Editing a nanobody against a carboxypeptidase regulatory-like domain

The target is a carboxypeptidase regulatory-like domain-containing protein from Pseudomonadota.

Target sequence: MRFPHVSALAGLVTLCAAGMAEAHYPICECHMVEGDTVQCTGGFSDGSKAPGVVLDVIAYDEQVLVKGRLGPDSTLSFPRPAQDFYVLFDAGPGHTVEIEHTAIK

Starting nanobody, numbered sequentially along the chain: QVQLVESGGGLVQAGDSLRLSCAASGLTSSPFRMGWFRQAPGREREFVASIRIIDGTTYGTDSVKGRFAISRDNAKNTMYLQMNSLKPEDTAVYYCAARSRVSYYEHPRYWGQGTQVTVSS

Predicted complex (target, then binder):
Amino acid sequence: MRFPHVSALAGLVTLCAAGMAEAHYPICECHMVEGDTVQCTGGFSDGSKAPGVVLDVIAYDEQVLVKGRLGPDSTLSFPRPAQDFYVLFDAGPGHTVEIEHTAIK
Amino acid sequence: QVQLVESGGGLVQAGDSLRLSCAASGLTSSPFRMGWFRQAPGREREFVASIRIIDGTTYGTDSVKGRFAISRDNAKNTMYLQMNSLKPEDTAVYYCAARSRVSYYEHPRYWGQGTQVTVSS
């Protein structure tokens, strides 16, 4: 009788998890790793991976700096460009993510 | 096929405004980005401004910030560059460009023919 909050807390967690399971969309995250290198990881909100999916690195003047595809581990690494750039993750229509260089830390 | 057609260039005086238009046709899908570039005589082509199509975010080079504004009419596949407070150094051929998907792995960049903007002092 001392822990009525445990049942309420479990119910809230279940409701939150159920609500979030309805979304399906592409996810791509990029961050800095050692050696002035960007590492990007692609996938989807349902936890599935995106091996072989296009990951291009494009300067703001639209020069293609890296024409890439995610590896078997759903990642790609590249030296950080000196120019302003964006990363294009493209898994097909309606499944794209664009990441600005300013968001990569 | 894909065509980008610029219009709205001309001869104006310093301090004047112009609006450039870029009409796109023949694209098989919505572009990822559209933008404006310019090339002055004896100089390399340079980035001016771009718009990310999915959410309308805009980017511009420092020399035009506060003076030029890029926008898009989604219904007509037309992009605009509003150029205010024009200076003689803005004199150039202005090119429209688009980044698109044509196949699963190919995202080519298309160019227009260019429109001349001349700003006299």
């Amino acid at each position: 009788m001392r822990f009525p909050h445990v049942s309420a807390l479990a119910g809230l967690v279940t409701l939150c998890a159920a609500g979030m399971a309805e979304a399906h969309y592409p996810i791509c995250e990029c961050h800095m790793v050692e050696g002035d290198t960007v590492q990007c990881t692609g996938g989807f909100s349902d936890g599935s991976k995106a091996p072989g999916v296009v990951l291009d690195v494009i300067a703001y003047d639209e020069q293609v700096l890296v024409k890439g595809r995610l590896g078997p581990d759903s990642t790609l690494s590249f030296p950080r460009p000196a120019q302003d750039f964006y990363v294009l993750f493209d898994a097909g229509p309606g499944h794209t993510v664009e990441i600005e260089h300013t968001a990569i830390k | 096929q894909v065509q980008l057609v610029e219009s709205g260039g001309g001869l104006v005086q310093a301090g004047d405004s112009l609006r450039l238009s870029c009409a796109a046709s023949g694209l098989t899908s919505s572009p990822f980005r559209m933008g404006w570039f310019r090339q002055a005589p004896g100089r390399e082509r340079e980035f001016v401004a771009s718009i990310r199509i999915i959410d309308g975010t805009t980017y511009g080079t420092d020399s035009v910030k506060g003076r030029f504004a890029i926008s898009r009419d989604n219904a007509k596949n037309t992009m605009y560059l509003q150029m205010n407070s024009l200076k003689p150094e803005d004199t150039a051929v202005y090119y429209c460009a688009a980044r698109s998907r044509v196949s699963y792995y190919e995202h080519p960049r298309y160019w227009g023919q260019g429109t001349q903007v001349t700003v006299s002092s």

All structures and effects on binding described here are computational predictions, not measurements.

1. What does Arg101Leu + Arg109Lys do to the starting nanobody? Result: The predicted effect is negative. In CDR3, Arg101 forms a salt bridge with target Asp90 and lies against Gly92 and Pro93, whereas leucine only touches target Thr96. Lys109 stays against target Glu62 but lacks arginine's hydrogen bonds to the backbone of Asp61 and Glu62. Either loss of polar contact could be responsible, and the starting design remains the baseline.

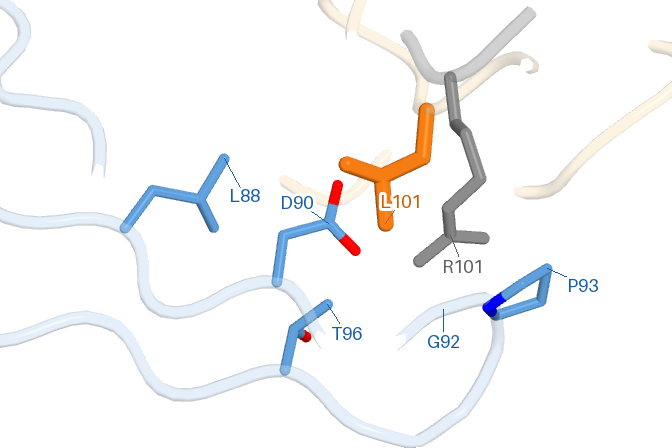
Arg101Leu near target Asp90, Pro93 and Thr96, with the old side chain in gray, the new one in orange and target residues in blue. Only one of the repeated predictions is pictured each time, with dashes for its possible hydrogen bonds; the text follows the consensus of the predictions, so the two can differ.

2. How does Arg101Ser + Tyr105Gly fare? Result: This variant is predicted to bind more tightly. Ser101 replaces the salt bridge to target Asp90 with a hydrogen bond. Further along CDR3, Gly105 gives up tyrosine's packing on target Val54 and Arg69 and its backbone hydrogen bond to Lys67. These losses do not explain the gain, though smaller residues may let the loop settle more easily. Both edits enter the baseline.

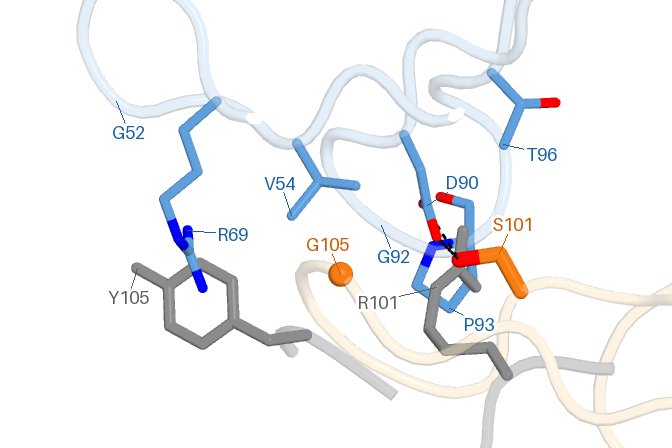
Arg101Ser and Tyr105Gly with target Val54, Arg69 and Asp90.

3. What follows from Ser103Pro + Glu106Asp + Arg109Leu, all in CDR3? Result: Predicted binding is improved. Ser103 only grazes the target, and Pro103 makes no lasting contact, though it may stiffen the loop. Glu106 hardly reaches target Asp90, while the shorter Asp106 forms a salt bridge with target Lys67. Leu109 rests on target Glu62 without arginine's hydrogen bonds to the backbone. The new charge pair may help, but its share is unknown. All three edits are carried forward.

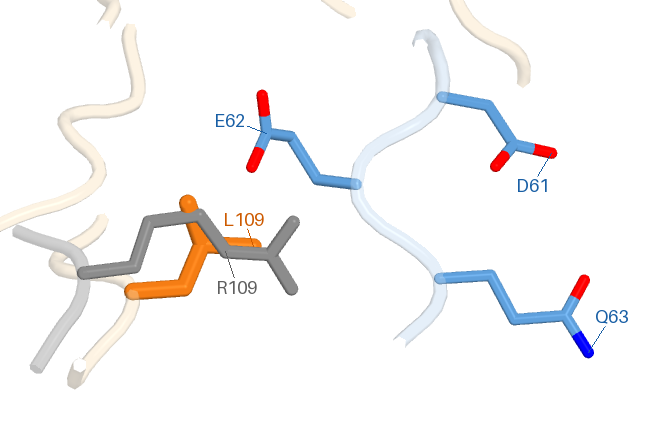
Arg109Leu beside target Asp61, Glu62 and Gln63.

4. What happens with Arg33Val + Arg99His + Ser101Trp? Result: The predicted effect is strongly negative, and the nanobody can no longer be placed reliably. In the baseline, Arg33 in CDR1 pairs with target Glu98 and Glu100, Arg99 in CDR3 with target Glu62, and Ser101 hydrogen-bonds to target Asp90. Removing positive charges from this acidic face probably hurts, and tryptophan may crowd the loop. The baseline stays.

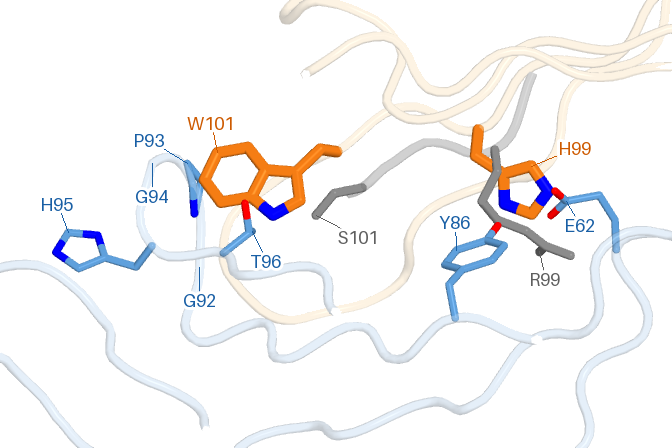
Arg99His and Ser101Trp near target Glu62, Tyr86 and Pro93, with the variant laid onto the earlier design's pose.

5. How does Arg52His + Ser101Tyr compare with the baseline? Result: It is predicted to bind much more weakly. Arg52 in CDR2 has a salt bridge to target Glu100, which the shorter, mostly neutral histidine exchanges for a hydrogen bond to Glu98. Tyr101 still bonds to target Asp90 and adds contacts with Gly92, Pro93 and Thr96. The lost charge pair may outweigh these additions, or the ring may fit poorly. Neither edit is kept.

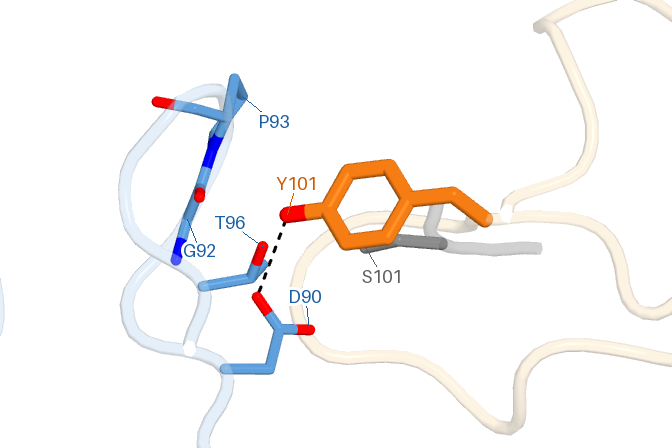
Ser101Tyr among target Asp90, Gly92, Pro93 and Thr96.

6. What is the effect of Ser101Arg + His107Arg + Leu109Arg? Result: Predicted binding is greatly reduced. Arg101 and Arg109 recover their original contacts with target Asp90 and the Asp61–Glu62 backbone, respectively. In CDR3, Arg107 turns histidine's hydrogen bonds to target Asp56 and Asp90 into salt bridges. These contacts look favorable and do not account for the drop, although long, like-charged side chains may crowd one another. The baseline is retained.

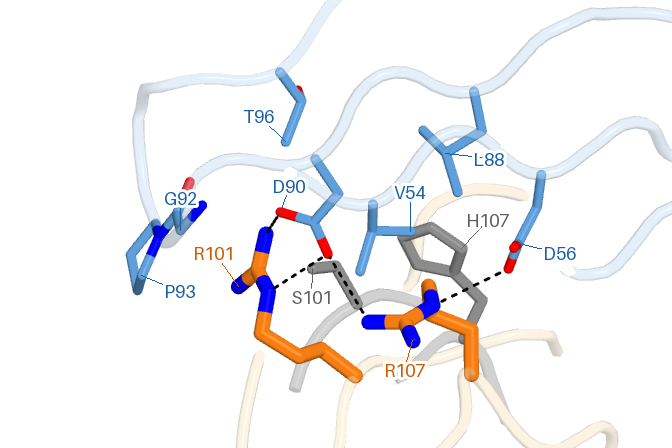
His107Arg and Ser101Arg with target Asp56, Leu88 and Asp90.

7. What comes of Arg52Phe + Asp106Asn? Result: The variant is predicted to bind worse. Phe52 packs against target Tyr60, Tyr86 and Glu100 but cannot form arginine's salt bridge, and neutral Asn106 loses the pairing with target Lys67. The nanobody's Arg33 also parts from target Glu98 and Glu100. Aromatic packing seems a poor substitute for these charge pairs, and the edits are dropped.

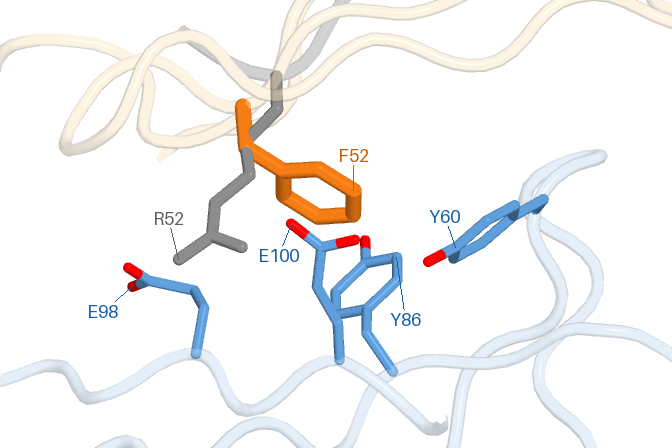
Arg52Phe with target Tyr60, Tyr86, Glu98 and Glu100.

8. What does Phe32Tyr + Leu109Asn change? Result: The pair is predicted to be strongly deleterious. Tyr32 in CDR1 covers target Leu88, Thr96 and Glu98 as phenylalanine does, and Asn109 still touches target Glu62. Elsewhere, the nanobody's Ser101 loses its hydrogen bond to target Asp90. Both edits add polarity without gaining a hydrogen bond, but the contacts explain little of so large a decline. The baseline stands.

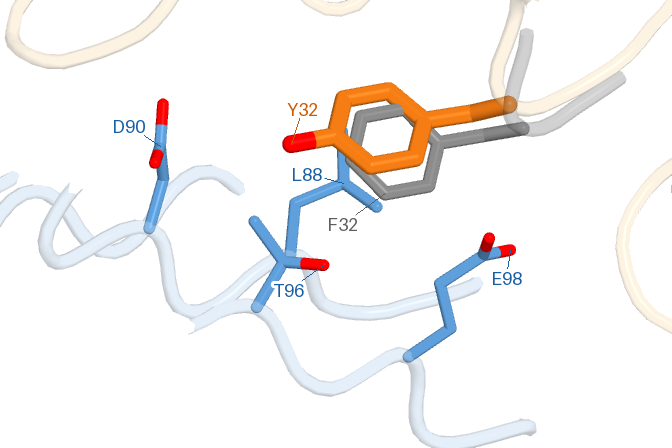
Phe32Tyr near target Leu88, Thr96 and Glu98.

9. How does the nanobody respond to Phe32Leu + Tyr59Ile + Gly105Thr? Result: Predicted binding is essentially unchanged. Leu32 keeps the packing on target Leu88 and Thr96 but not Glu98. In CDR2, Ile59 stays against target Tyr60 while losing tyrosine's hydrogen bond to Glu100. Thr105, like glycine, only skims the target. The ring at 32 and hydroxyl at 59 appear dispensable here, though opposing effects could cancel. The edits are not adopted.

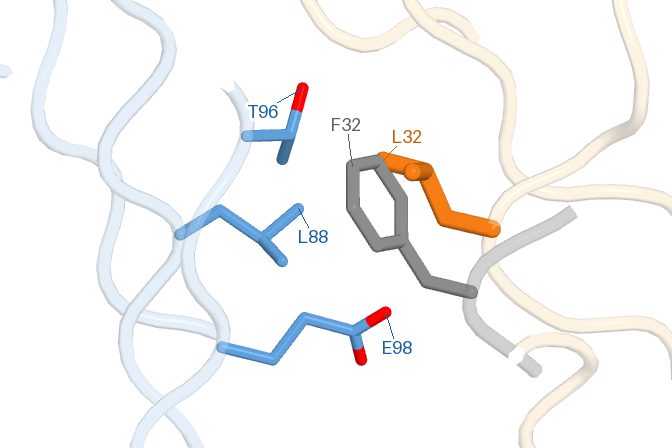
Phe32Leu with target Leu88, Thr96 and Glu98.

10. Where does Ser101Pro + His107Tyr lead? Result: Much weaker binding is predicted. Proline lacks serine's hydroxyl and makes no stable target contact. Tyr107 packs against target Val54 and Leu88 and hydrogen-bonds to Asp56, but loses histidine's bond to Asp90. Neither position now donates a hydrogen bond to that target carboxylate, a plausible cause of the drop. The baseline is unaltered.

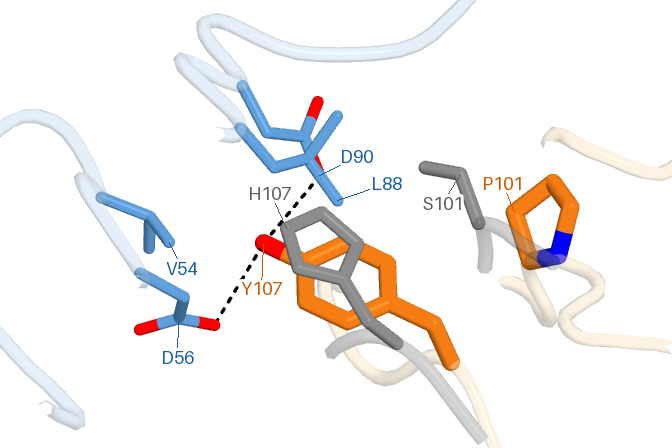
His107Tyr and Ser101Pro with target Val54, Asp56, Leu88 and Asp90.

11. What about Phe32Thr + Leu109Pro? Result: The predicted effect is sharply negative. Thr32 gains a hydrogen bond to target Glu98 and still touches Thr96, but no longer reaches Leu88. Pro109 remains against target Glu62, while the nanobody's Tyr59 loses its bond to target Glu100. Lost hydrophobic packing or a proline-constrained CDR3 backbone could be at fault. Both edits are discarded.

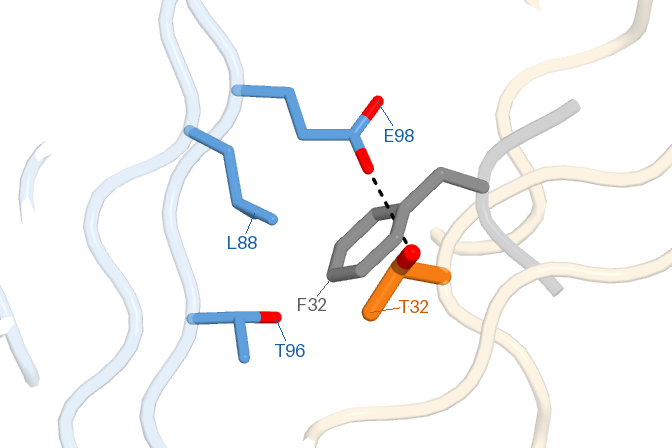
Phe32Thr beside target Leu88, Thr96 and Glu98.

12. How does Phe32Lys + Arg33Met + His107Phe turn out? Result: It is predicted to bind far worse, in a shifted pose. Lys32 leaves target Leu88 and Thr96 and takes over Arg33's salt bridges to target Glu98 and Glu100, while Met33 lies against target Tyr60 and Glu62. Phe107 cannot make histidine's hydrogen bonds to target Asp56 and Asp90. Moving the positive charge one position along apparently fails to preserve the fit in this combination, and the baseline holds.

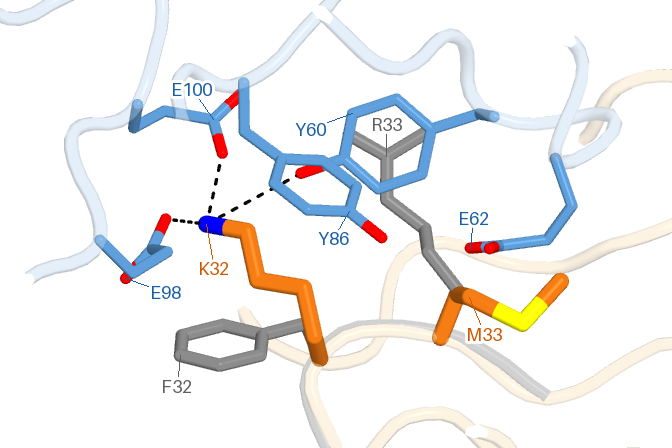
Phe32Lys and Arg33Met near target Tyr60, Glu98 and Glu100, with the old binder laid onto the new pose.

13. What does Phe32Trp + Arg52His + Tyr59Leu bring? Result: Predicted binding falls steeply, and no trustworthy pose emerges. The CDR2 edits remove the groups that make a salt bridge and a hydrogen bond to target Glu100, while tryptophan adds bulk where Phe32 meets target Leu88 and Thr96. Since variant 9 tolerates losing the Tyr59 hydroxyl, the other edits are likelier suspects. None is carried forward.

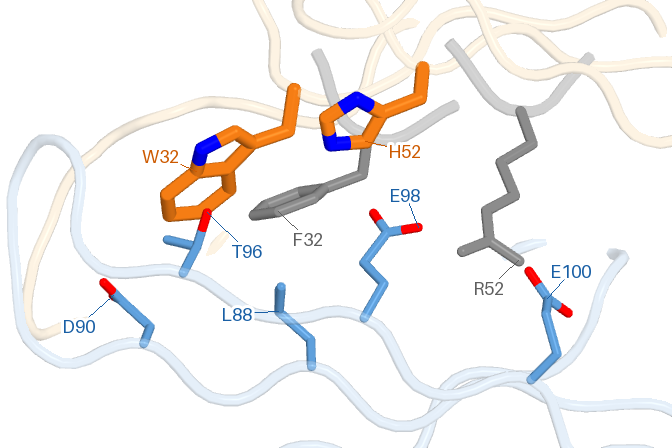
Phe32Trp and Arg52His with target Leu88, Thr96, Glu98 and Glu100.

14. What is the outcome of Phe32Pro + Arg99Phe + Ser101Lys? Result: The set is predicted to be highly deleterious, leaving the pose uncertain. In the baseline, Arg99 lies on target Ile58 and binds both the side chain and backbone of Glu62, polar contacts that phenylalanine cannot reproduce. Pro32 may distort CDR1, and Lys101 is much longer than the serine that meets target Asp90. The effects cannot be separated, and the baseline stays.

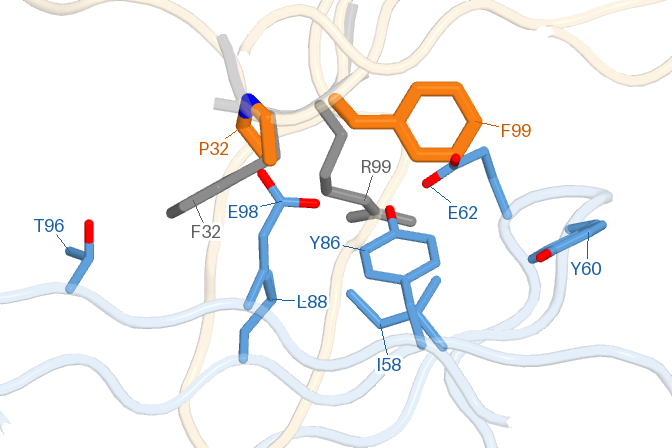
Arg99Phe and Phe32Pro near target Ile58, Glu62 and Leu88, with the variant laid onto the earlier design's pose.

15. How does Phe32His + Arg33Phe + Leu109Arg perform? Result: It is predicted to bind far more weakly, with no dependable placement on the target. Histidine makes the side chain facing target Leu88 more polar, and Phe33 removes the charge that pairs with target Glu98 and Glu100. Restoring Arg109, originally bonded to the target's Asp61–Glu62 backbone, evidently does not compensate. The variant is set aside.

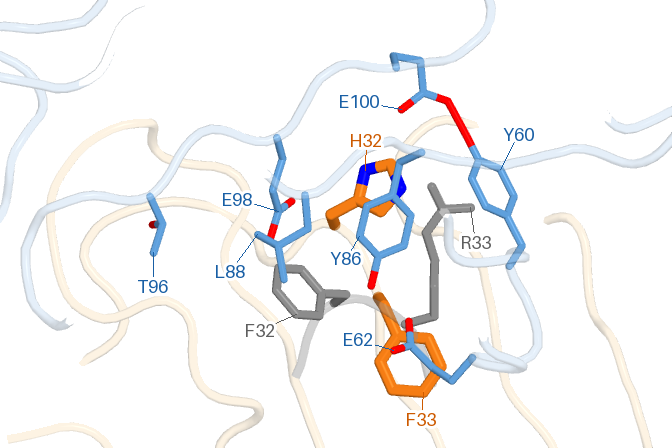
Arg33Phe and Phe32His with target Tyr86, Leu88, Glu98 and Glu100.

16. What happens with Phe32Leu + His107Asn? Result: The predicted effect is positive. Leu32 again packs on target Leu88 and Thr96 without reaching Glu98. Asn107 preserves histidine's hydrogen bonds to target Asp56 and Asp90 and its contact with Leu88, with less packing against the aspartates. A compact amide may suit this acidic spot, but neither edit is tested alone. Both join the baseline.

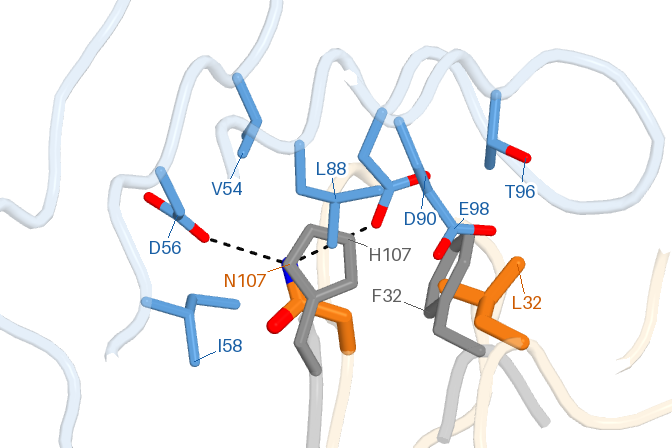
His107Asn and Phe32Leu with target Asp56, Leu88, Asp90 and Thr96.

17. What does Arg33Gln + Gly105Phe do? Result: Predicted binding is much reduced. Gln33 hydrogen-bonds to target Glu62 and Tyr86 in place of arginine's salt bridges to Glu98 and Glu100. Phe105, like glycine, scarcely meets the target. Framework residues Phe37 and Phe47 also lose contact with target Asp61 and Tyr60, respectively. The missing charge is a likely cause, though added bulk in CDR3 may contribute. The baseline is kept.

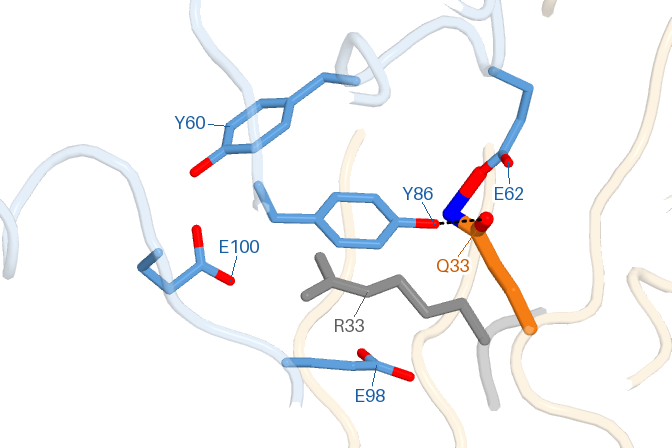
Arg33Gln near target Glu62, Tyr86, Glu98 and Glu100.

The best design overall is variant 16, which is predicted to bind far better than the start and has a confidently modelled interface. It carries Phe32Leu + Arg101Ser + Ser103Pro + Tyr105Gly + Glu106Asp + His107Asn + Arg109Leu.

Final sequence: QVQLVESGGGLVQAGDSLRLSCAASGLTSSPLRMGWFRQAPGREREFVASIRIIDGTTYGTDSVKGRFAISRDNAKNTMYLQMNSLKPEDTAVYYCAARSSVPYGDNPLYWGQGTQVTVSS

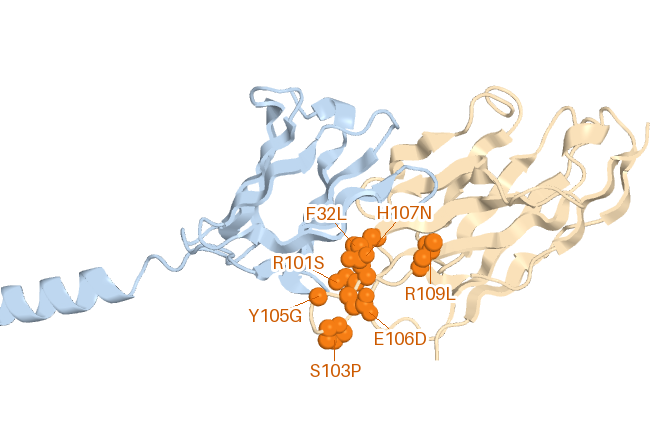
The whole final complex, with the target in pale blue, the nanobody in pale orange and side chains that differ from the start as orange spheres.

What does this target want from a binder? The predictions favor arginines at nanobody positions 33, 52 and 99, paired with target Glu98, Glu100 and Glu62. Every variant replacing one of them fares worse, although always alongside other edits. Near target Asp56 and Asp90, they favor small hydrogen-bond donors, with Ser101 meeting Asp90 and Asn107 meeting both.

Position 32 appears to need a moderately sized hydrophobic side chain, leucine or phenylalanine, over target Leu88 and Thr96. Nanobody Phe37, Phe47, Tyr59 and Leu109 pack along the target's Tyr60–Glu62 loop. Gly105 and Asp106 arrive in improved variants but make no firm contact in the final model, so their roles are less certain.

The predictions argue against removing the anchoring arginines, putting polar or larger residues at 32, or placing large side chains or proline at 101 and larger ones at 107. Extra positive charge in CDR3 is not favored simply because this face of the target is acidic.